# Nanobody mutations at a histidine-centred site on ACR

A histidine sits in the middle of this site on the target protein, ACR, in a loop it shares with a phenylalanine. A short helical stretch lies on one side, and a loop rich in leucine and basic residues on the other. The binder is a nanobody (VHH).

Target sequence: MRTWRDGDGTLTVDTKSEAEPGARAREVPLRIAASYRARTKGLLGRDGIEGAMMLTPCGSVHTFRMRFPIDVAYLDRKFRVLAVTTMKPGRLGLPRLRARHVVEAEAGAMERWGVRPGVRLELKAASATAP

Starting nanobody: QVQLQESGGGLVQAGGSLRLSCTTSGLIFSIDLMSWFRQAPGEEREFVGAIDWSGTPLDYADSVKGRFTISRDNAKNTFYLQMNSLKTEDTAVYYCAAVRGFSPGRRDPKLYWGQGTQVTVSS

Computed backbone of the complex, before any changes:
């Protein structure tokens, strides 16, 4: 079982089975929030986000006190997308029992990246301290 | 454990009003806020609105703003959802939820659910 640590990484979206022949795998800058403190803070106090943030472990989120809307992707333990929702500030999200990770991005980003239910994401930490 | 019981559901004509109740009992000291969700046939449960434990409303879903109001009975552990100007698309099972582990800095709250109460809005 892999143990995640706070830090930077890369999110890659696997869309090879989709309708865009010749499309390249999209790489997105990733921030990893694995510690209790980082998961608790999330995107609070920010006016936006570039790339994506993964909260892990995580199966539910809320957006109270956030300053901007976000897209939320819920991932199972194999990094398959279970659901994608757009959340305005001031909302409680529906928890997903199978979710082990949550990826957050600016509203609209998941559609642009091809992140939708059934898609598998690849998440790699930039650090040499991989498990 | 906290226990939740919804009541007040039923059949109502479009344009009408209905008030749902959520009575809480059991271990209530650590509840941070109360919320209502609803689930239409074939859909996931969706957020309707939330109120903190003291009775201050936090927010409502856009589809119900101006028509629905969440409130608390000061003398009891009972929360209400007043639904006015009901539309057929409001037809759903309505769920009360107690929320623990919520604060401005905590992003992973735990939700505890009631069994739900059916609201059917006829045209």
């Amino acid at each position: 079982m892999r143990t995640w640590r706070d830090g930077d990484g890369t999110l890659t979206v696997d869309t090879k089975s989709e309708a865009e022949p010749g499309a390249r795998a999209r790489e997105v800058p990733l921030r990893i929030a694995a510690s209790y403190r980082a998961r608790t803070k999330g995107l609070l106090g920010r006016d936006g986000i570039e790339g994506a943030m993964m909260l892990t472990p995580c199966g539910s989120v809320h957006t109270f006190r956030m300053r901007f809307p976000i897209d939320v992707a819920y991932l199972d333990r194999k990094f398959r997308v279970l659901a994608v929702t757009t959340m305005k500030p001031g909302r409680l999200g529906l928890p997903r029992l199978r979710a082990r990770h949550v990826v957050e991005a600016e509203a609209g980003a998941m559609e642009r990246w091809g992140v939708r239910p059934g898609v598998r994401l690849e998440l790699k930490a930039a650090s040499a301290t991989a498990p | 454990q906290v226990q939740l019981q919804e009541s007040g559901g039923g059949l109502v004509q479009a344009g009408g009003s209905l008030r749902l109740s959520c009575t809480t009992s059991g271990l209530i000291f650590s509840i941070d806020l109360m919320s209502w969700f609803r689930q239409a046939p074939g859909e996931e449960r969706e957020f309707v609105g939330a109120i903190d434990w003291s009775g201050t409303p936090l927010d409502y879903a856009d589809s119900v703003k101006g028509r629905f109001t969440i409130s608390r009975d000061n003398a009891k552990n009972t929360f209400y959802l007043q639904m006015n100007s009901l539309k057929t698309e409001d037809t759903a099972v309505y769920y009360c939820a107690a929320v623990r582990g919520f604060s401005p800095g905590r992003r992973d709250p735990k939700l505890y659910w009631g069994q739900g109460t059916q609201v059917t809005v006829s045209s």

Numbering is sequential along each chain and follows no antibody scheme. All structures and binding outcomes here are a model's in silico predictions, not measurements. Each variant is built on the current lead, initially the starting nanobody, and compared with it.

## CDR2 and the tip of CDR3

The first variant puts tyrosine in place of Ala50 and asparagine in place of Asp59 in the binder's CDR2. Ala50 only grazes the target's Phe64, while Asp59 rests against target Gly90 and forms a salt bridge with Arg91. The pair is expected to hurt binding. The model cannot place this variant reliably, and either the lost charge or the added bulk could be responsible.

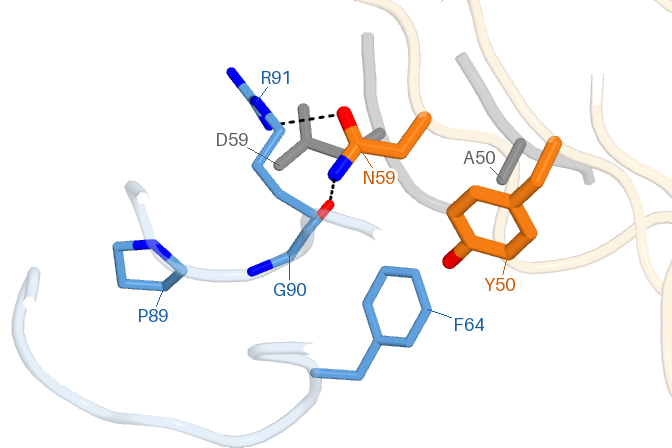
Tyrosine in place of Ala50 and asparagine in place of Asp59 near target Phe64, Gly90 and Arg91, with old side chains gray, new ones orange and target residues blue. Dashes in these pictures mark polar contacts in a single prediction; the text counts only contacts that most of the models share.

In CDR3, histidine goes in place of Phe102, serine in place of Gly105 and isoleucine in place of Arg106. Phe102 lies against the target's His62 and Phe64, Gly105 brushes its helical stretch, and Arg106 hydrogen-bonds to its Tyr36 and His62. Predicted affinity is lower. No dependable binding geometry emerges, so the cost cannot be apportioned.

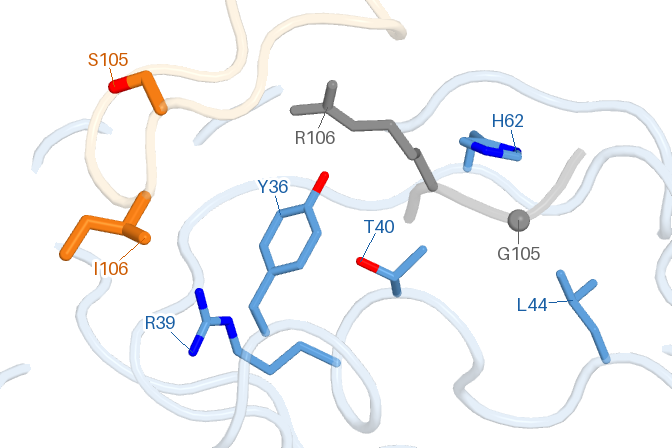
Serine in place of Gly105 and isoleucine in place of Arg106, overlaid on the earlier design's pose beside target Tyr36, Thr40 and His62.

Glutamine in place of Asp59, the binder's partner for target Gly90 and Arg91, is tested alone. It is predicted to weaken binding. The pose is again uncertain, but a neutral amide cannot form a salt bridge, which suggests that the negative charge matters beside Arg91.

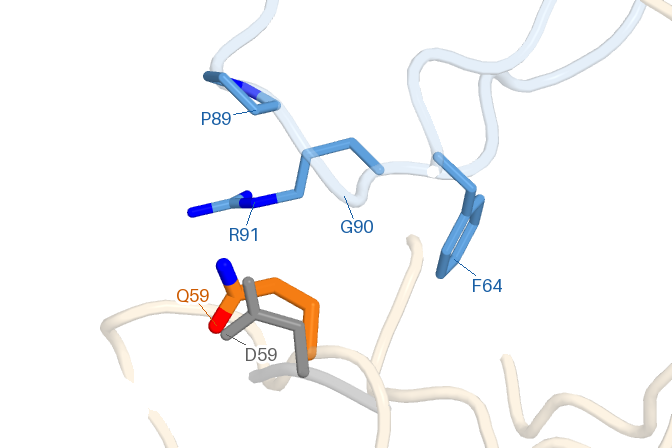
Glutamine in place of Asp59, with target Phe64, Gly90 and Arg91.

## CDR3 between the helical stretch and the His62 loop

Next comes valine in place of Arg107, a binder residue that touches the target's Thr40, hydrogen-bonds to its His62 backbone and pairs with its Glu104. The mutation is predicted to be helpful, and this variant becomes the current lead. Valine nestles against target Arg39, Thr40 and Cys58, and neighbouring CDR3 contacts rearrange. The binder's Arg106 gives up target Tyr36 and now makes the salt bridge to target Glu104. A compact side chain at 107 probably leaves room for that move.

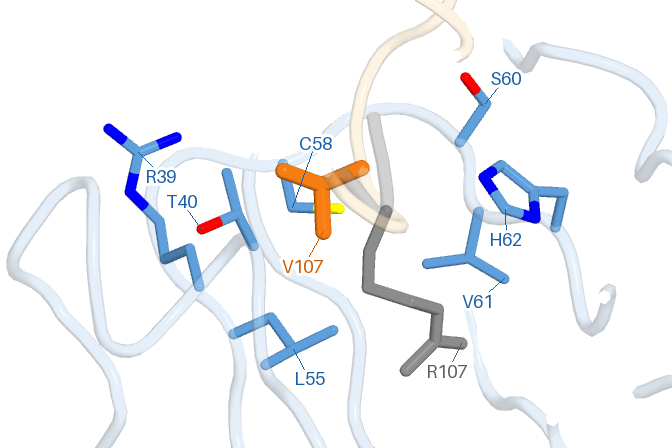
Valine in place of Arg107, among target Arg39, Thr40, Cys58 and His62.

Leucine is then tried in place of Arg106. Besides its salt bridge, this arginine now lies along target Leu44 and Met66, pairs backbone to backbone with Thr40 and His62, and reaches the His62 backbone with its side chain. The variant is far less likely to bind, by the model, which finds no convincing pose. Leucine could mimic arginine's nonpolar stem, so the missing charged, hydrogen-bonding tip is a likely cause.

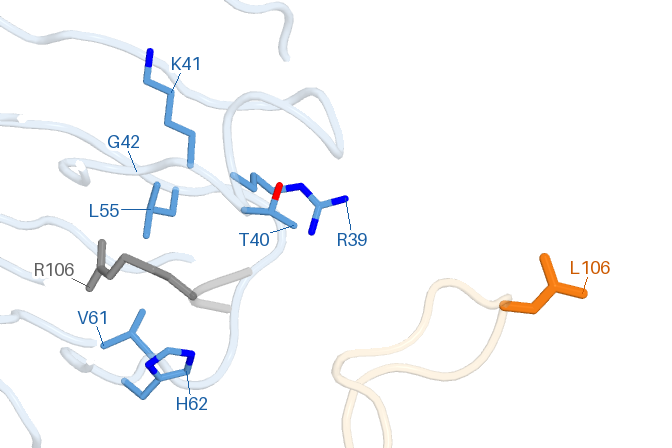
Leucine in place of Arg106, overlaid on the earlier design's pose near target Thr40, Leu55 and His62.

Another variant combines serine in place of Asp59, tryptophan in place of Phe102 and leucine in place of Val107. The old residues meet, respectively, the target's Gly90 and Arg91, its His62 and Phe64, and its Arg39, Thr40 and Cys58. Together the mutations are predicted to be harmful, and the binder's position is left unresolved. Losing the charge at 59 may suffice, so little can be said of the two larger side chains.

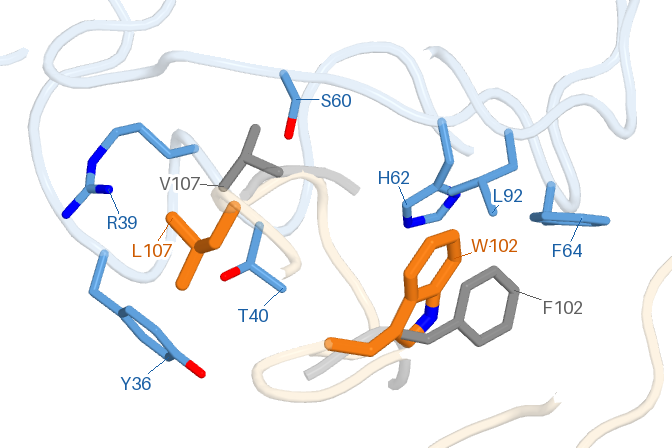
Tryptophan in place of Phe102 and leucine in place of Val107, with target Arg39, Thr40, His62 and Phe64.

Both CDR3 prolines change next, with glutamate in place of Pro104 and isoleucine in place of Pro109. Pro104 has a backbone hydrogen bond to target Arg65, and Pro109 only skims target Ser60, His62 and Leu92. Predicted affinity is much higher, making this the current lead. Ile109 leans on His62 and hydrogen-bonds through its backbone to Ser60, while the new glutamate makes little contact. The binder's Asp108 trades bonds to the target's Gly59 and Ser60 backbone for a salt bridge with Arg39. Removing prolines frees backbone NH groups and may let the loop settle, but neither mutation is tested alone.

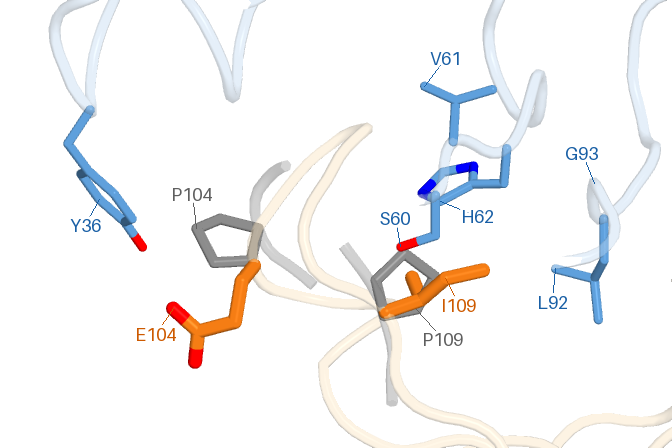
Glutamate in place of Pro104 and isoleucine in place of Pro109, near target Tyr36, Ser60, His62 and Leu92.

Glycine in place of Arg106 removes the binder side chain that reaches target Leu44, Met66 and Glu104. This is expected to hurt binding greatly. Glycine makes only glancing contact with target Ser60 and His62, and the binder's Gly105 loses its hydrogen bond to His62. The arginine appears both to anchor the loop and to position its neighbours.

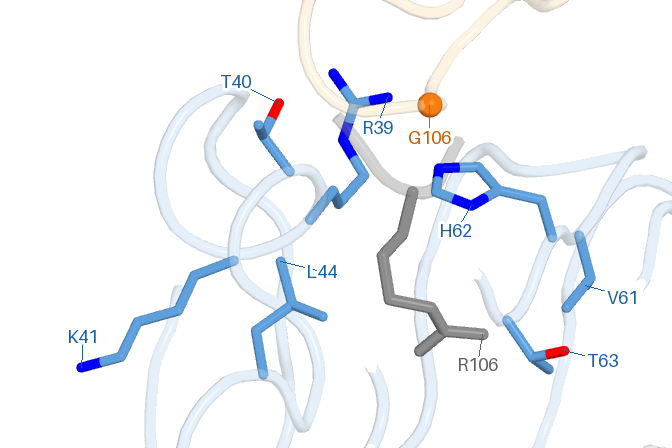
Glycine in place of Arg106, with target Thr40, Leu44 and His62.

## Along target residues 90 to 95 and Phe64

Near the end of CDR3, arginine goes in place of Leu111, which rests on the target's Pro95. The mutation is predicted to weaken binding sharply. Arginine finds a hydrogen bond to the target's Gly93 backbone, but the Pro95 contact disappears, as do those of binder Trp113 with target Leu94 and binder Ile109 with target Ser60. A charged group seems a poor exchange for leucine on this nonpolar patch.

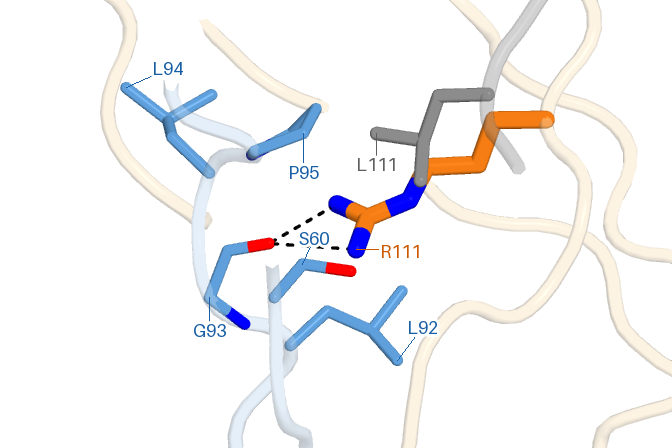
Arginine in place of Leu111, beside target Gly93, Leu94 and Pro95.

Proline is tried in place of Asp59, which in the current lead still pairs with target Arg91. Predicted affinity is much lower. Proline hardly engages the target's Phe64, Gly90 or Arg91. The salt bridge is gone, and the ring may also strain the CDR2 backbone.

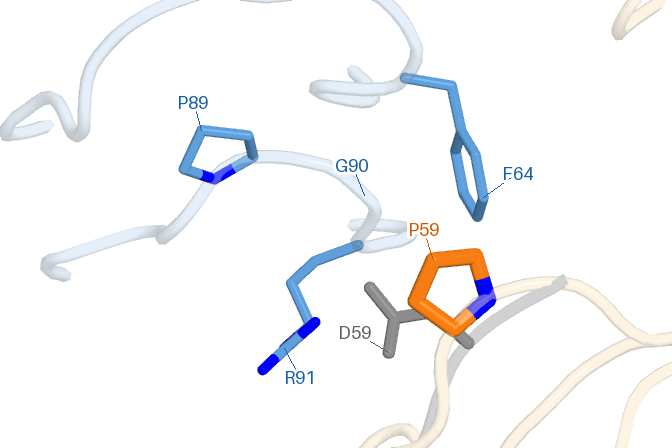
Proline in place of Asp59, facing target Phe64, Gly90 and Arg91.

The next variant has tyrosine in place of Phe102 and proline in place of the binder's Glu104. Phe102 contacts target His62, Phe64 and Leu92, whereas the glutamate just brushes Tyr36 and Thr40. By the model, this variant is much less likely to bind. Tyrosine keeps His62 and Phe64 but loses Leu92, and the binder's Arg45 leaves target Leu94. The hydroxyl may fit badly, or the restored proline may constrain the loop.

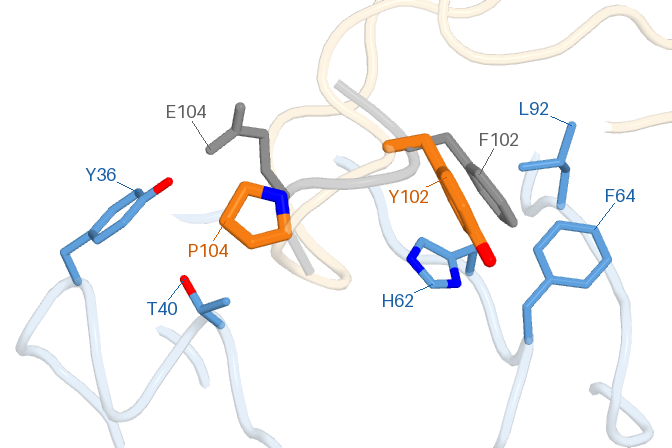
Tyrosine in place of Phe102 and proline in place of binder Glu104, with target Thr40, His62, Phe64 and Leu92.

Methionine in place of Leu33, a CDR1 residue touching target Leu92, is paired with isoleucine in place of Leu58, which touches target Phe64. The pair is predicted to be harmful. Both new residues keep the same partners, and the framework exchanges a contact with target Leu94 for one with Phe64. These shifts do not clearly explain the result.

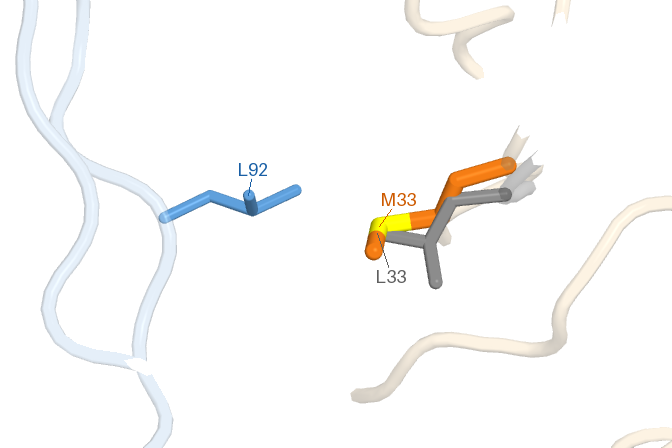
Methionine in place of Leu33, next to target Leu92.

## Around target Leu92, Arg39 and Ser60

One variant carries tyrosine in place of Ser35, leucine in place of Val99 and tyrosine in place of Val107. Ser35 and Val99 lie at the fringe of target Leu92, and Val107 sits against target Arg39, Thr40 and Cys58. The combination is expected to hurt binding badly and yields no trustworthy pose. Each mutation adds volume, so crowding is plausible, though its location is unknown.

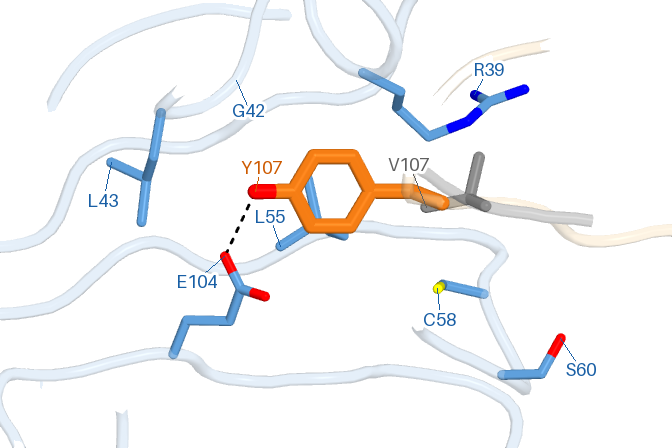
Tyrosine in place of Val107, with target Arg39, Leu55, Cys58 and Glu104.

Tryptophan in place of Ser35, again near target Leu92, accompanies tyrosine in place of Arg106 and tryptophan in place of Asp108. Arg106 and Asp108 form salt bridges with the target's Glu104 and Arg39, respectively. Predicted affinity falls steeply, and the model settles on no clear arrangement. Losing Arg106 could account for this without any contribution from the tryptophans.

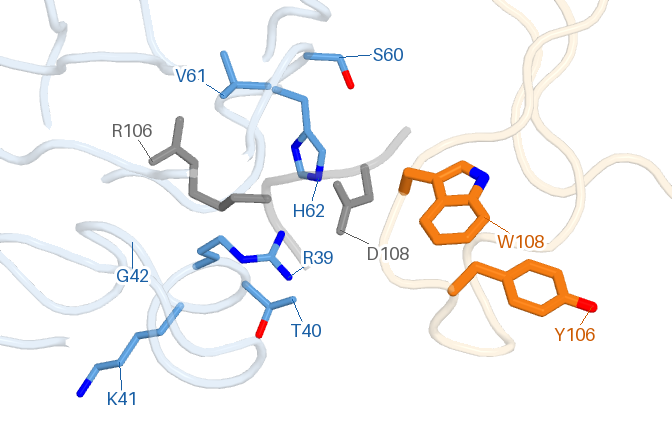
Tyrosine in place of Arg106 and tryptophan in place of Asp108, overlaid on the earlier design's pose near target Arg39, Thr40 and His62.

The following variant has alanine in place of Ser35, tyrosine in place of Leu58 and phenylalanine in place of Ile109. Ser35 grazes target Leu92, Leu58 meets target Phe64, and Ile109 engages target Ser60 and His62. It is predicted to weaken binding. The residues at 35 and 58 keep their partners, and Phe109 extends to target Val61 and Leu92, so the contacts offer no evident reason for the decline.

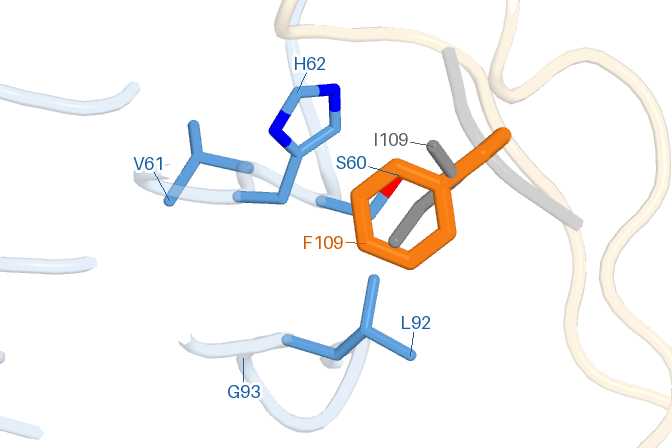
Phenylalanine in place of Ile109, among target Ser60, Val61, His62 and Leu92.

Glycine in place of Thr56 and asparagine in place of Ser103, neither position in stable contact with the target, join asparagine in place of Asp108, the partner of target Arg39. The set is expected to help and becomes the current lead. Asn108 forgoes the salt bridge, hydrogen-bonding to the target's Gly59 backbone and pairing backbone to backbone with Ser60. Binder Arg106 gains packing against target His62, and Ile109 against Leu92. A closer fit to the target loop may explain the gain, although the mutations at 56 and 103, still out of contact, could act through loop shape.

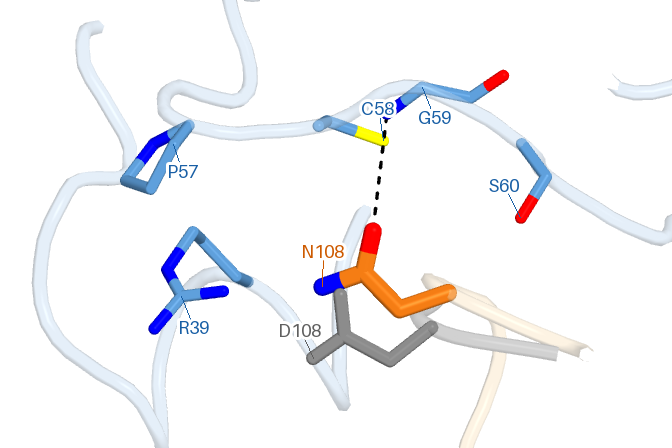
Asparagine in place of Asp108, with target Arg39, Gly59 and Ser60.

Serine then goes in place of Asn103, arginine in place of Val107 and tyrosine in place of Ile109. Asn103 has no lasting partner, Val107 meets target Arg39, Thr40 and Cys58, and Ile109 meets target Ser60, His62 and Leu92. The variant is predicted to be very harmful. Arg107 reaches target Glu104, and Tyr109 adds hydrogen bonds to the target's Val61 and Gly93 backbone. However, binder Arg106 and Asn108 lose their backbone pairings with target Thr40 and Ser60, suggesting that the larger side chains displace the loop.

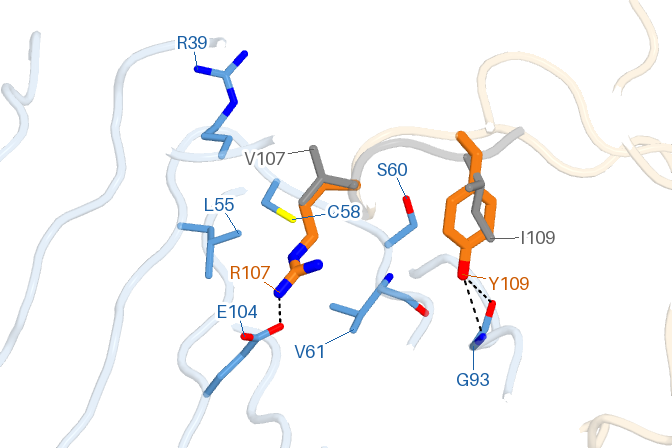
Arginine in place of Val107 and tyrosine in place of Ile109, near target Cys58, Val61, Gly93 and Glu104.

Glutamate in place of Gly105 is combined with serine in place of Arg106. Both old residues hydrogen-bond to target His62, and Arg106 also engages target Thr40, Leu44, Met66 and Glu104. The variant is far less likely to bind, by the model. Glu105 picks up target Thr40, but Ser106 keeps only a backbone bond to His62, and binder Asp59, Tyr60 and Phe102 each lose contacts. As with the other replacements at 106, the missing arginine is the likeliest cause.

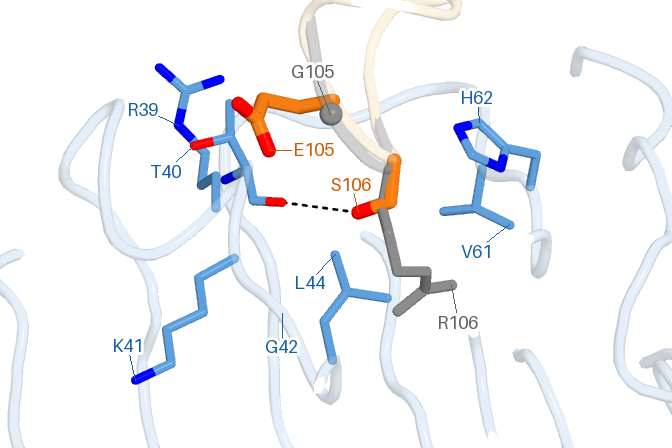
Glutamate in place of Gly105 and serine in place of Arg106, with target Thr40, Leu44 and His62.

## The interface as a whole

The best design carries glycine in place of Thr56, asparagine in place of Ser103, glutamate in place of Pro104, valine in place of Arg107, asparagine in place of Asp108 and isoleucine in place of Pro109. Its predicted affinity is much higher than that of the starting nanobody, and the model has moderate confidence in the interface.

Final nanobody: QVQLQESGGGLVQAGGSLRLSCTTSGLIFSIDLMSWFRQAPGEEREFVGAIDWSGGPLDYADSVKGRFTISRDNAKNTFYLQMNSLKTEDTAVYYCAAVRGFNEGRVNIKLYWGQGTQVTVSS

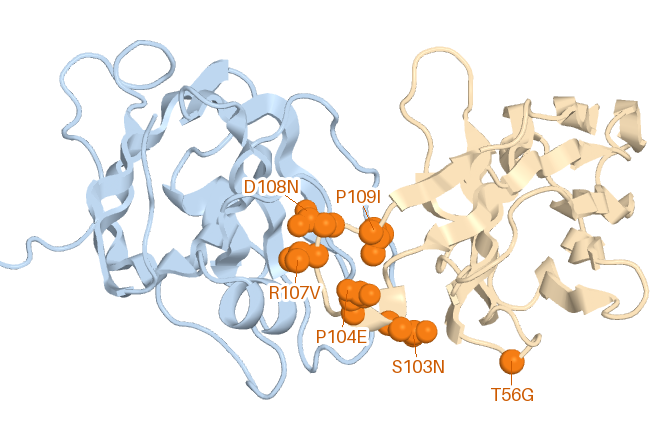
The final complex, with the target pale blue, the binder pale orange and side chains that differ from the start as orange spheres.

The predictions favor a CDR3 that follows the target backbone from Gly59 to His62. Single mutations support arginine at binder position 106, paired with target Glu104, and compact valine beside it at 107. They also support aspartate at 59, facing target Arg91, and leucine at 111, on target Pro95. Glu104, Asn108 and Ile109 in the binder are favored only as parts of combinations.

Nonpolar binder residues complete the modelled interface: Phe102 against target His62, Phe64 and Leu92, Leu58 against Phe64, and the framework's Phe37, Phe47 and Trp113 over target Leu92 and Leu94. The framework's Glu44 and Asp62, which were not varied, pair with the target's basic Arg96, Lys88 and Arg91.

The predictions argue against replacing Arg106, neutralizing Asp59, or putting arginine at 107 or 111. More tentatively, they disfavor prolines at 104 and 109 and larger aromatic residues at 35, 102, 107 and 109, all tested alongside other mutations. Extra side-chain contacts appear to be worth little here if they cost CDR3 its backbone hydrogen bonds to the target.